Researcher: The target is ribosome-binding factor A from Fibrobacterota: MSRRTDRLDEQFREEISKLLQKGLKDPRVSSLTSITRVEITDDLSYAKIMVSVMGSDKEKRDTLIGLKNSAGFIRTVLGKALKIRKIPEMNFVLDENLEHAMHIESILADLKQKGEL

The starting antibody Fv, numbered sequentially along each chain, is: VH: EVQLQQSGAELVRPGASVKLSCTASGFTISRYSIHWVKQRPEQGLEWIGRIVPKDGYTRYAPKFQDKATITADTSSNTAYLQLSSLTSEDTAVYYCTRFLSPDGDALAYWGQGTTLTVSS VL: DIQMTQTTSSLSASLGDRVTISCRASQDIDDLLNWYQQKPDGTVKLLIYYADELASGVPSRFSGSGSGTDYSLTISNLEQEDIATYFCQQDYGYPYTFGGGTKVEIK

Predicted complex (target, then binder):
Amino acid sequence: MSRRTDRLDEQFREEISKLLQKGLKDPRVSSLTSITRVEITDDLSYAKIMVSVMGSDKEKRDTLIGLKNSAGFIRTVLGKALKIRKIPEMNFVLDENLEHAMHIESILADLKQKGEL
Amino acid sequence: EVQLQQSGAELVRPGASVKLSCTASGFTISRYSIHWVKQRPEQGLEWIGRIVPKDGYTRYAPKFQDKATITADTSSNTAYLQLSSLTSEDTAVYYCTRFLSPDGDALAYWGQGTTLTVSS
Amino acid sequence: DIQMTQTTSSLSASLGDRVTISCRASQDIDDLLNWYQQKPDGTVKLLIYYADELASGVPSRFSGSGSGTDYSLTISNLEQEDIATYFCQQDYGYPYTFGGGTKVEIK
């Protein structure tokens, strides 16, 4: 992985996070959405944007739809903020690793409270 | 050295389907996008679409949305282009390509091309 | 779709000539313009990317220029090995599109 793509991963995460704090116009995007990780291909053609949404399955699905519909706007903001010649195509997905980890921590915390650890 | 090795020439009947292959060496396709380009003698070059093999994520030019299916097998380091409902308009040379990396956004690596002839 | 136009389909020049090939986009493509060389045997090689960046291994007699909608490829000192067809291509937006090509021949 080149230094350029490593730095872009962080810059994407930061800039999209700023947009979420200001709020997107699409009402389907939950206010409890965070960008957890960005993975950009070595050729800068594609970015996987992993999100965490606190809420119901419906809120999670609606948020992904809203982000997809906002992709053009997000691309424009990223182009201006990062001053890069080409913005990778973005695919927004749920961060299943974070959700799995939070579930395991909840189980472990419950076991400790019950004295079974 | 980065190389893209394409399957051999194909002669097929109208209405049939064909699947062309593109095997990479010198890099792992899961870390890149693999693109397909069509060239007819008098029509020039046309971008068909691309796949991100790690995710299976694809994008197609609208003209090819119902004609082409791009797939990949990361275990064999191979990308595929399937063309359906073949007509004489599909007679062309098909190239697989990859972008320059890490410092470029252009199609820097090209396979040798596969000639497809659709003949009744 | 962004249309790329190379109005000259064929040109002839003498060895040593300065040759310029034009390419016009149907909209501003923000310098996201690439140039390719295709030899008669079908081999395709990237020459220029980002309108004016010379690809690795490409002779310095090749150069690119332009901005907005109008771009050019220049060969400052035409050599025998430069007999080929030259294509411009935009990667500003999907679908990526190519110009119709300009064939360069030696007089």

Modeller: All structures and binding changes here are computed, and none is confirmed by measurement.

Researcher: The first round is VH S33->T. This CDR-H1 serine hydrogen-bonds to target S45 and, through its backbone, to target D43. Does the change reduce affinity?

Modeller: No, predicted affinity increases, making this the working design. Threonine keeps both bonds and adds another to D43, perhaps because its methyl group steadies the hydroxyl. Elsewhere, VH D105 and VL D91 gain salt bridges to target R85 and K86, respectively.

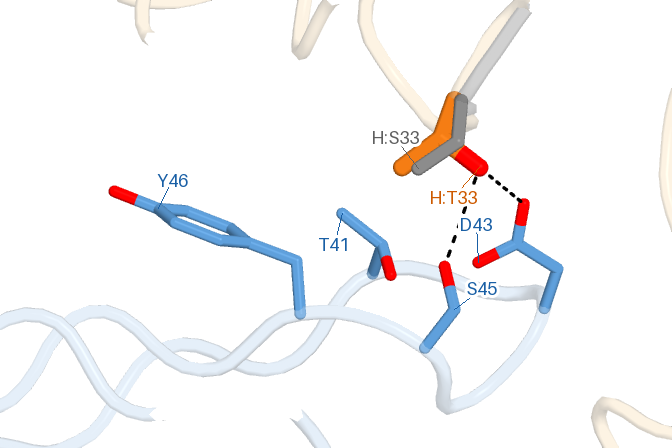
VH S33->T beside target D43 and S45, with the old side chain gray, the new orange and target residues blue. Only one of the repeated predictions is pictured each time, with dashes for its possible hydrogen bonds; a bond that most other predictions lack is treated as absent in the text.

Researcher: Take VH V52->I/D55->P/S101->G. In CDR-H2, V52 rests against target Y46 and D55 hydrogen-bonds to it, while S101 in CDR-H3 grazes target D42. Enhancing, neutral or detrimental?

Modeller: Strongly detrimental in the prediction, with no reliable binding pose. Proline cannot make aspartate's side-chain bond and may distort the loop, but the three changes aren't separated.

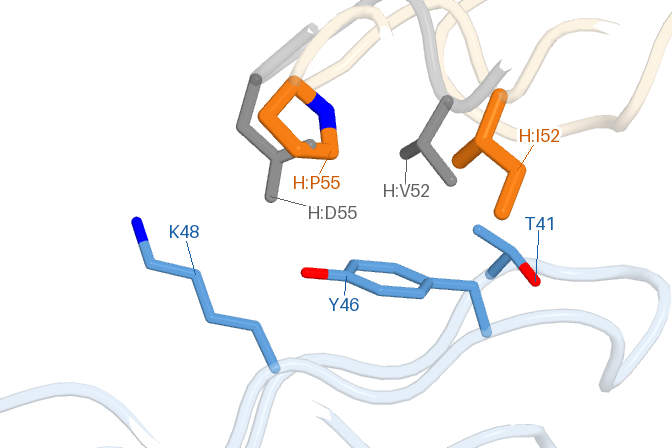
VH V52->I/D55->P near target Y46 and K48.

Researcher: Suppose the working design acquires VH T33->D/P102->Y and VL Y96->M. T33 bonds to target D43 and S45, P102 brushes target R4 and L44, and Y96 hydrogen-bonds to target K86. Which way does binding move?

Modeller: Far downward, the model suggests. VH Y102 reaches R4, but VL M96 loses the K86 bond, and VH D33 puts a negative charge beside D43. That repulsion plausibly contributes.

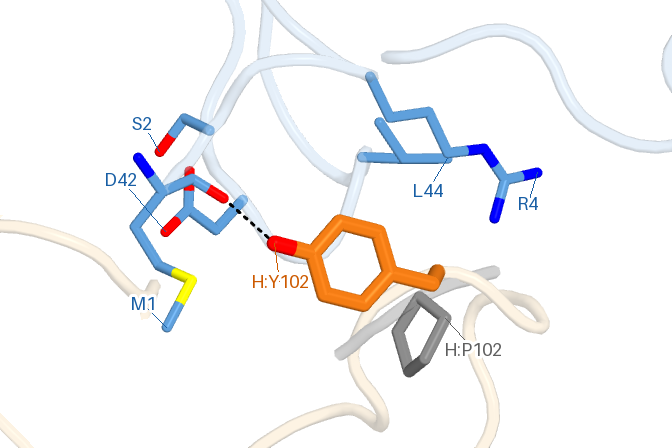
VH P102->Y near target R4 and L44.

Researcher: What happens with VH R31->Q/S101->K and VL Y50->E? R31 has a salt bridge and a backbone bond to target D42, S101 skims that residue, and Y50 lies against target R85.

Modeller: Predicted binding deteriorates sharply, and the complex cannot be placed with confidence. Neutral glutamine cannot keep the salt bridge, which is one possible cause.

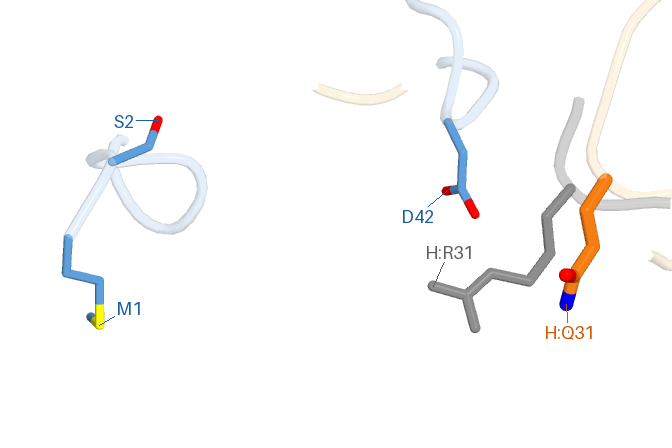
VH R31->Q near target D42.

Researcher: VH K54 pairs with target E39, VH D55 bonds to target Y46, and VL Y96 to target K86. Does VH K54->A/D55->N with VL Y96->D reduce affinity?

Modeller: Yes, modelled affinity falls steeply, leaving no dependable pose. Alanine cannot pair with E39, and aspartate may be too short to replace the tyrosine, though neither is tested alone.

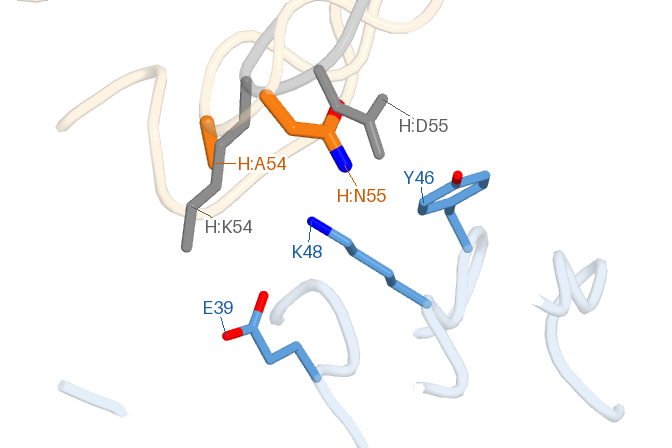
VH K54->A/D55->N near target E39, Y46 and K48.

Researcher: How would you classify VH T33->A, at the position bonding to target D43 and S45?

Modeller: As highly detrimental to predicted binding, with the pose uncertain. This is a lone change, so the side chain matters, probably through the hydroxyl that serine and threonine share.

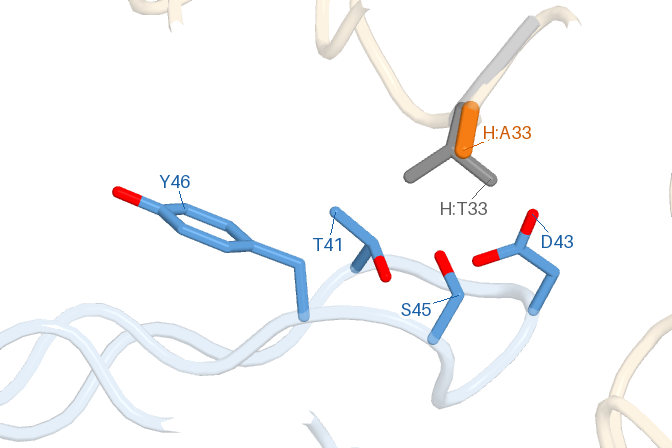
VH T33->A near target D43 and S45.

Researcher: Where would VH D55->N/S101->D/P102->I move binding? D55 bonds to target Y46, S101 grazes target D42, and P102 brushes target R4 and L44.

Modeller: Well downward, by the prediction. VH D101 bridges to target R3 but sits near the like-charged D42. VH N55 loses the Y46 bond, and VH F99 loses its packing against target D43 and S45. The losses apparently outweigh the new bridge.

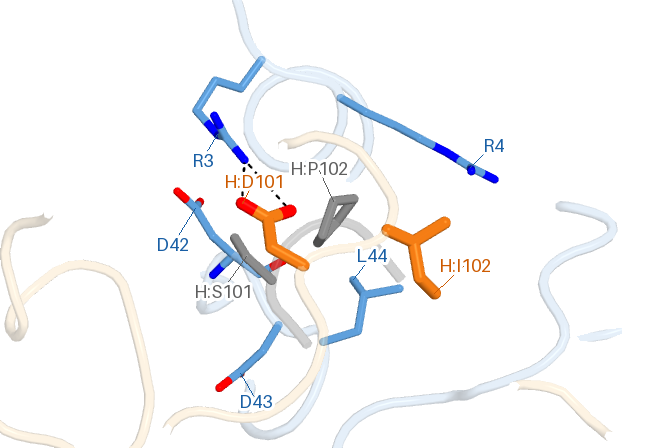
VH S101->D/P102->I near target R3, D42 and L44.

Researcher: What about VH R31->H/F99->I/G104->K? R31 pairs with target D42, F99 leans on target D43 and S45, and G104 makes backbone bonds to target D43 and K86.

Modeller: Computed binding deteriorates greatly, and no convincing pose emerges. Histidine is shorter than arginine and mostly uncharged, so losing the D42 bridge is again a suspect, without being isolated.

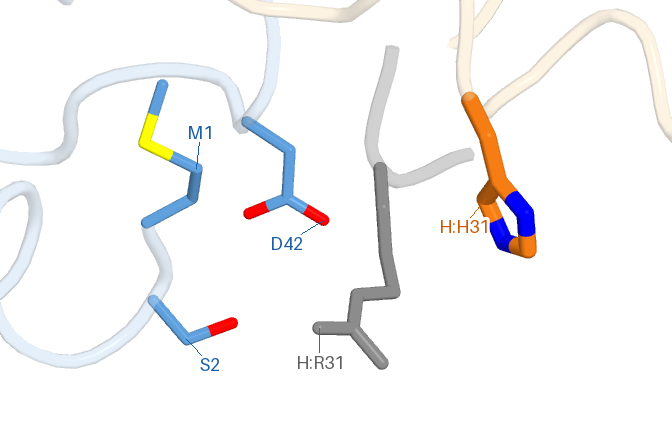
VH R31->H near target D42.

Researcher: Does VH Y57->F/L100->S with VL L32->N reduce affinity? Y57 sits against target Y46 and N91, while L100 and L32 only skim target D43 and R85, respectively.

Modeller: No, predicted affinity is about steady, so the working design stays. VH F57 keeps both contacts, suggesting the hydroxyl is dispensable. VH S100 remains marginal, and VL N32 makes no lasting contact.

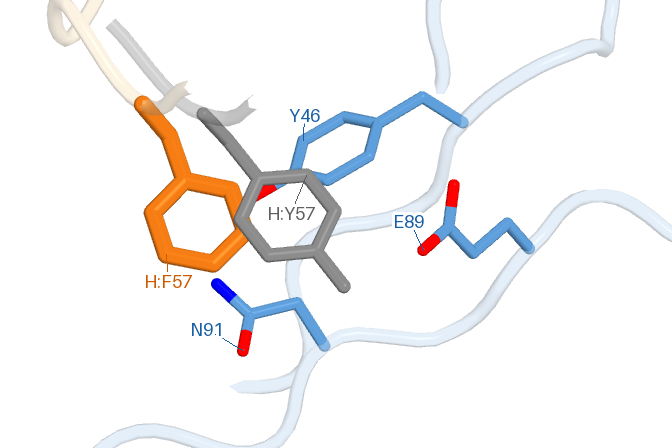
VH Y57->F near target Y46 and N91.

Researcher: Classify VH S101->D/D105->Y with VL L32->N. S101 grazes target D42, D105 forms a salt bridge with target R85, and L32 brushes R85.

Modeller: Enhancing, as modelled, and all three are carried forward. VH Y105 hydrogen-bonds to the backbone of target L44 and nestles against L44, S45 and K86. VL N32 now bonds to K86, while VH D101 stays peripheral. The ring's broad contact may repay the lost bridge, but the credit belongs to the set.

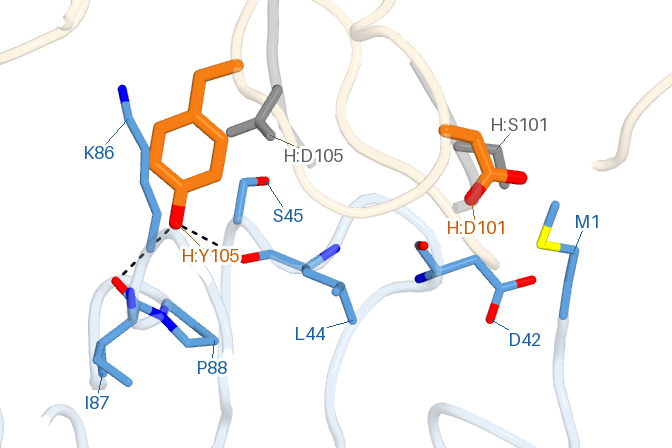
VH S101->D/D105->Y near target D42, L44, S45 and K86.

Researcher: Imagine adding VH Y32->T/R50->S and VL N32->L. Y32 covers target D42 and D43, R50 pairs with target E89, and N32 bonds to target K86. Which direction?

Modeller: Steeply downward is the prediction, with no trustworthy pose. The changes remove a ring, a charge and a hydrogen-bonding amide together, and any could matter.

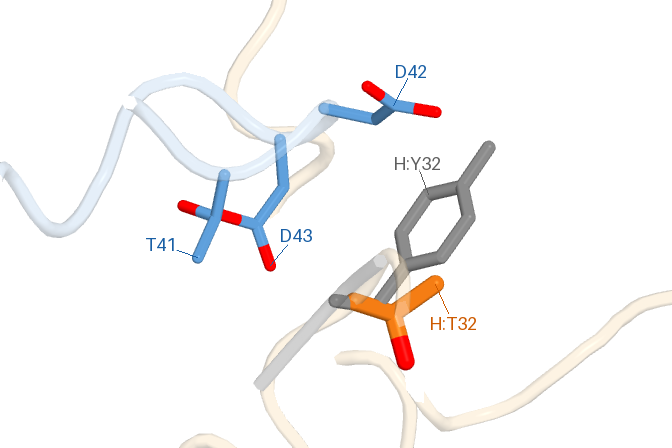
VH Y32->T near target D42 and D43, laid onto the earlier design's pose.

Researcher: What happens with VH T28->S/F99->L/P102->G? T28 has no stable contact, F99 leans on target D43 and S45, and P102 skirts target R4, D42 and D43.

Modeller: Predicted binding improves, giving a new working design. VH S28 stays clear of the target, VH L99 keeps only D43, and VH G102 touches lightly. VH D55 gains a salt bridge to target K48. A more flexible CDR-H3 might help, but the contacts don't clearly explain the gain.

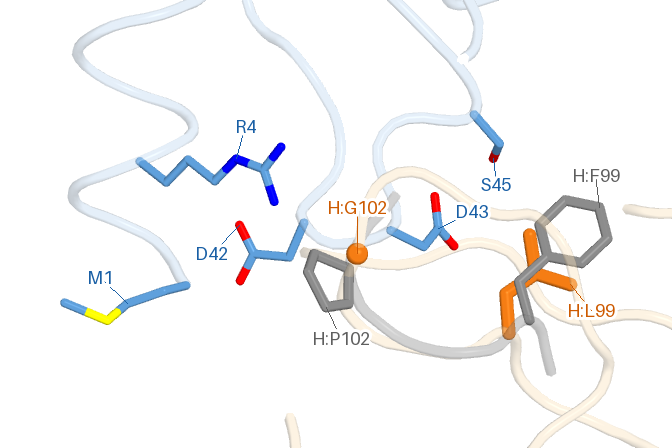
VH F99->L/P102->G near target R4, D42, D43 and S45.

Researcher: VH Y32 covers target D42 and D43, VH L99 meets D43, and VL N32 bonds to target K86. Does VH Y32->E/L99->D with VL N32->D reduce affinity?

Modeller: Yes, computed affinity drops heavily, and the pose is unresolved. The two new VH carboxylates would face the target's aspartates, so repulsion is a likely reason.

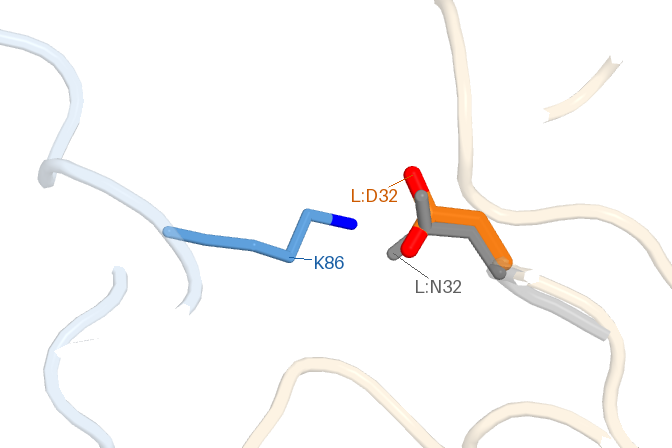
VL N32->D near target K86, laid onto the earlier design's pose.

Researcher: How do you classify VH D55->E/Y57->L with VL Y50->R? D55 engages target Y46 and K48, Y57 touches Y46 and bonds to target E89, and Y50 lies against target R85.

Modeller: Roughly neutral in the prediction, so it isn't kept. VH E55 retains the K48 bridge but nears target E39, and VH L57 still meets Y46. VL R50 rests against R85 despite their like charges. Preserved packing may explain the tolerance.

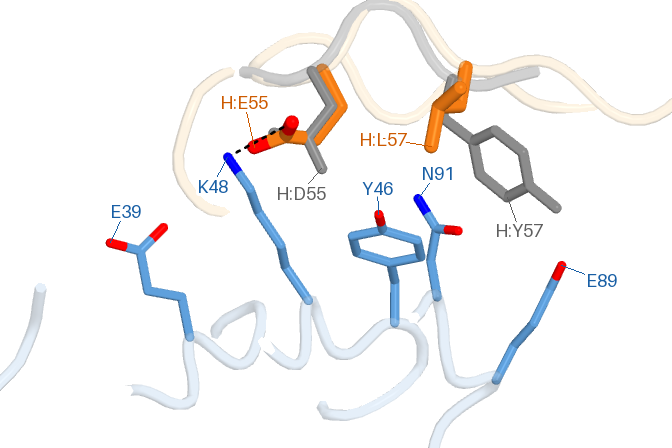
VH D55->E/Y57->L near target E39, Y46, K48 and E89.

Researcher: Which way would VH G104->K with VL D91->Y/Y94->F move binding? G104 skims target D43. In CDR-L3, D91 has a salt bridge and backbone bond to target K86, and Y94 has no stable contact.

Modeller: Upward, the model suggests, and this becomes the working design. VL Y91 lies against K86, VL F94 grazes target E89, and VH K104 makes no lasting contact. VH Y57 gains packing with target E89 and N91, though VH D55 loses its K48 bridge. An aromatic ring may suit lysine's long hydrocarbon stem, but no change is isolated.

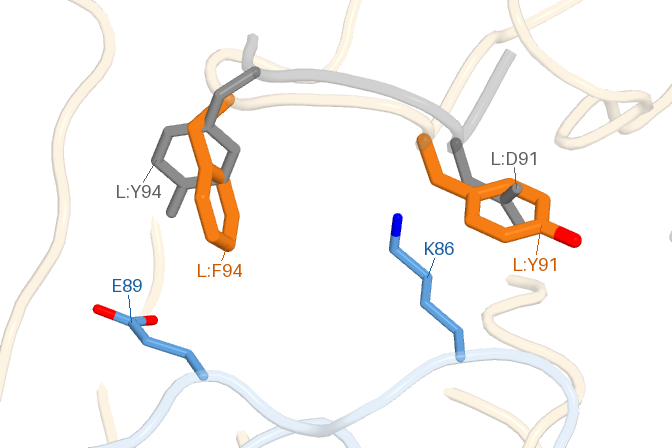
VL D91->Y/Y94->F near target K86 and E89.

Researcher: What happens with VH T33->M? The threonine still bonds to target D43 and S45.

Modeller: Predicted binding deteriorates, so threonine stays. Methionine keeps the backbone bond to D43 and reaches target Y46, but loses the side-chain hydrogen bonds. Extra bulk seems a poor substitute for the hydroxyl.

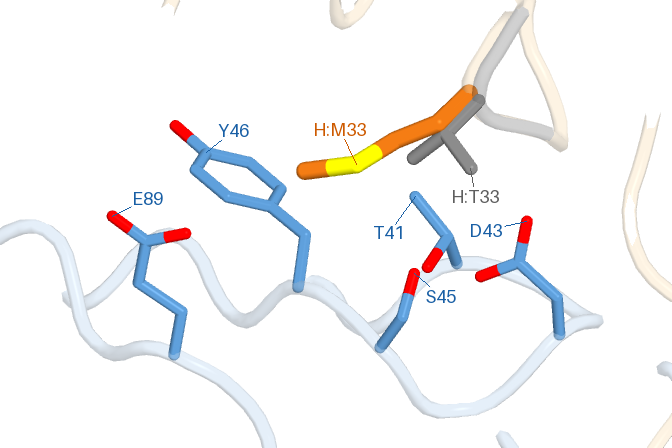
VH T33->M near target D43, S45 and Y46.

Researcher: Which design is best overall?

Modeller: The one from round fifteen, predicted to bind far better than the start, with a confidently modelled interface. It carries VH T28->S/S33->T/F99->L/S101->D/P102->G/G104->K/D105->Y and VL L32->N/D91->Y/Y94->F.

Its sequence is: VH: EVQLQQSGAELVRPGASVKLSCTASGFSISRYTIHWVKQRPEQGLEWIGRIVPKDGYTRYAPKFQDKATITADTSSNTAYLQLSSLTSEDTAVYYCTRLLDGDKYALAYWGQGTTLTVSS VL: DIQMTQTTSSLSASLGDRVTISCRASQDIDDNLNWYQQKPDGTVKLLIYYADELASGVPSRFSGSGSGTDYSLTISNLEQEDIATYFCQQYYGFPYTFGGGTKVEIK

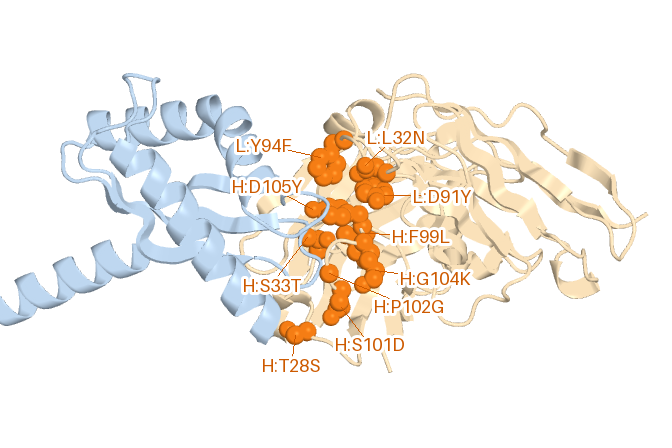
The final complex, target pale blue and binder pale orange, with side chains that differ from the start as orange spheres.

Researcher: What does this target want from a binder?

Modeller: The predictions favor a small hydroxyl side chain at VH 33, preferably threonine, bonding to target D43 and S45. That is the clearest lesson because single changes support it.

The rest is inferred from grouped changes and contacts. The predictions favor positive partners for the target's acids: VH R31 for D42, VH K54 for E39, and VH R50 and R59 for E89. Tyrosines suit VH 32 over target D42 and D43, and VH 105 and VL 91 against target K86. Target Y46 takes an acid at VH 55 and a hydrophobic side chain at VH 57, while target R85 meets VL Y50 and E53.

They disfavor removing the VH 33 hydroxyl, stripping those positive charges, or placing acids at VH 32, 33 and 99, facing the target's aspartates.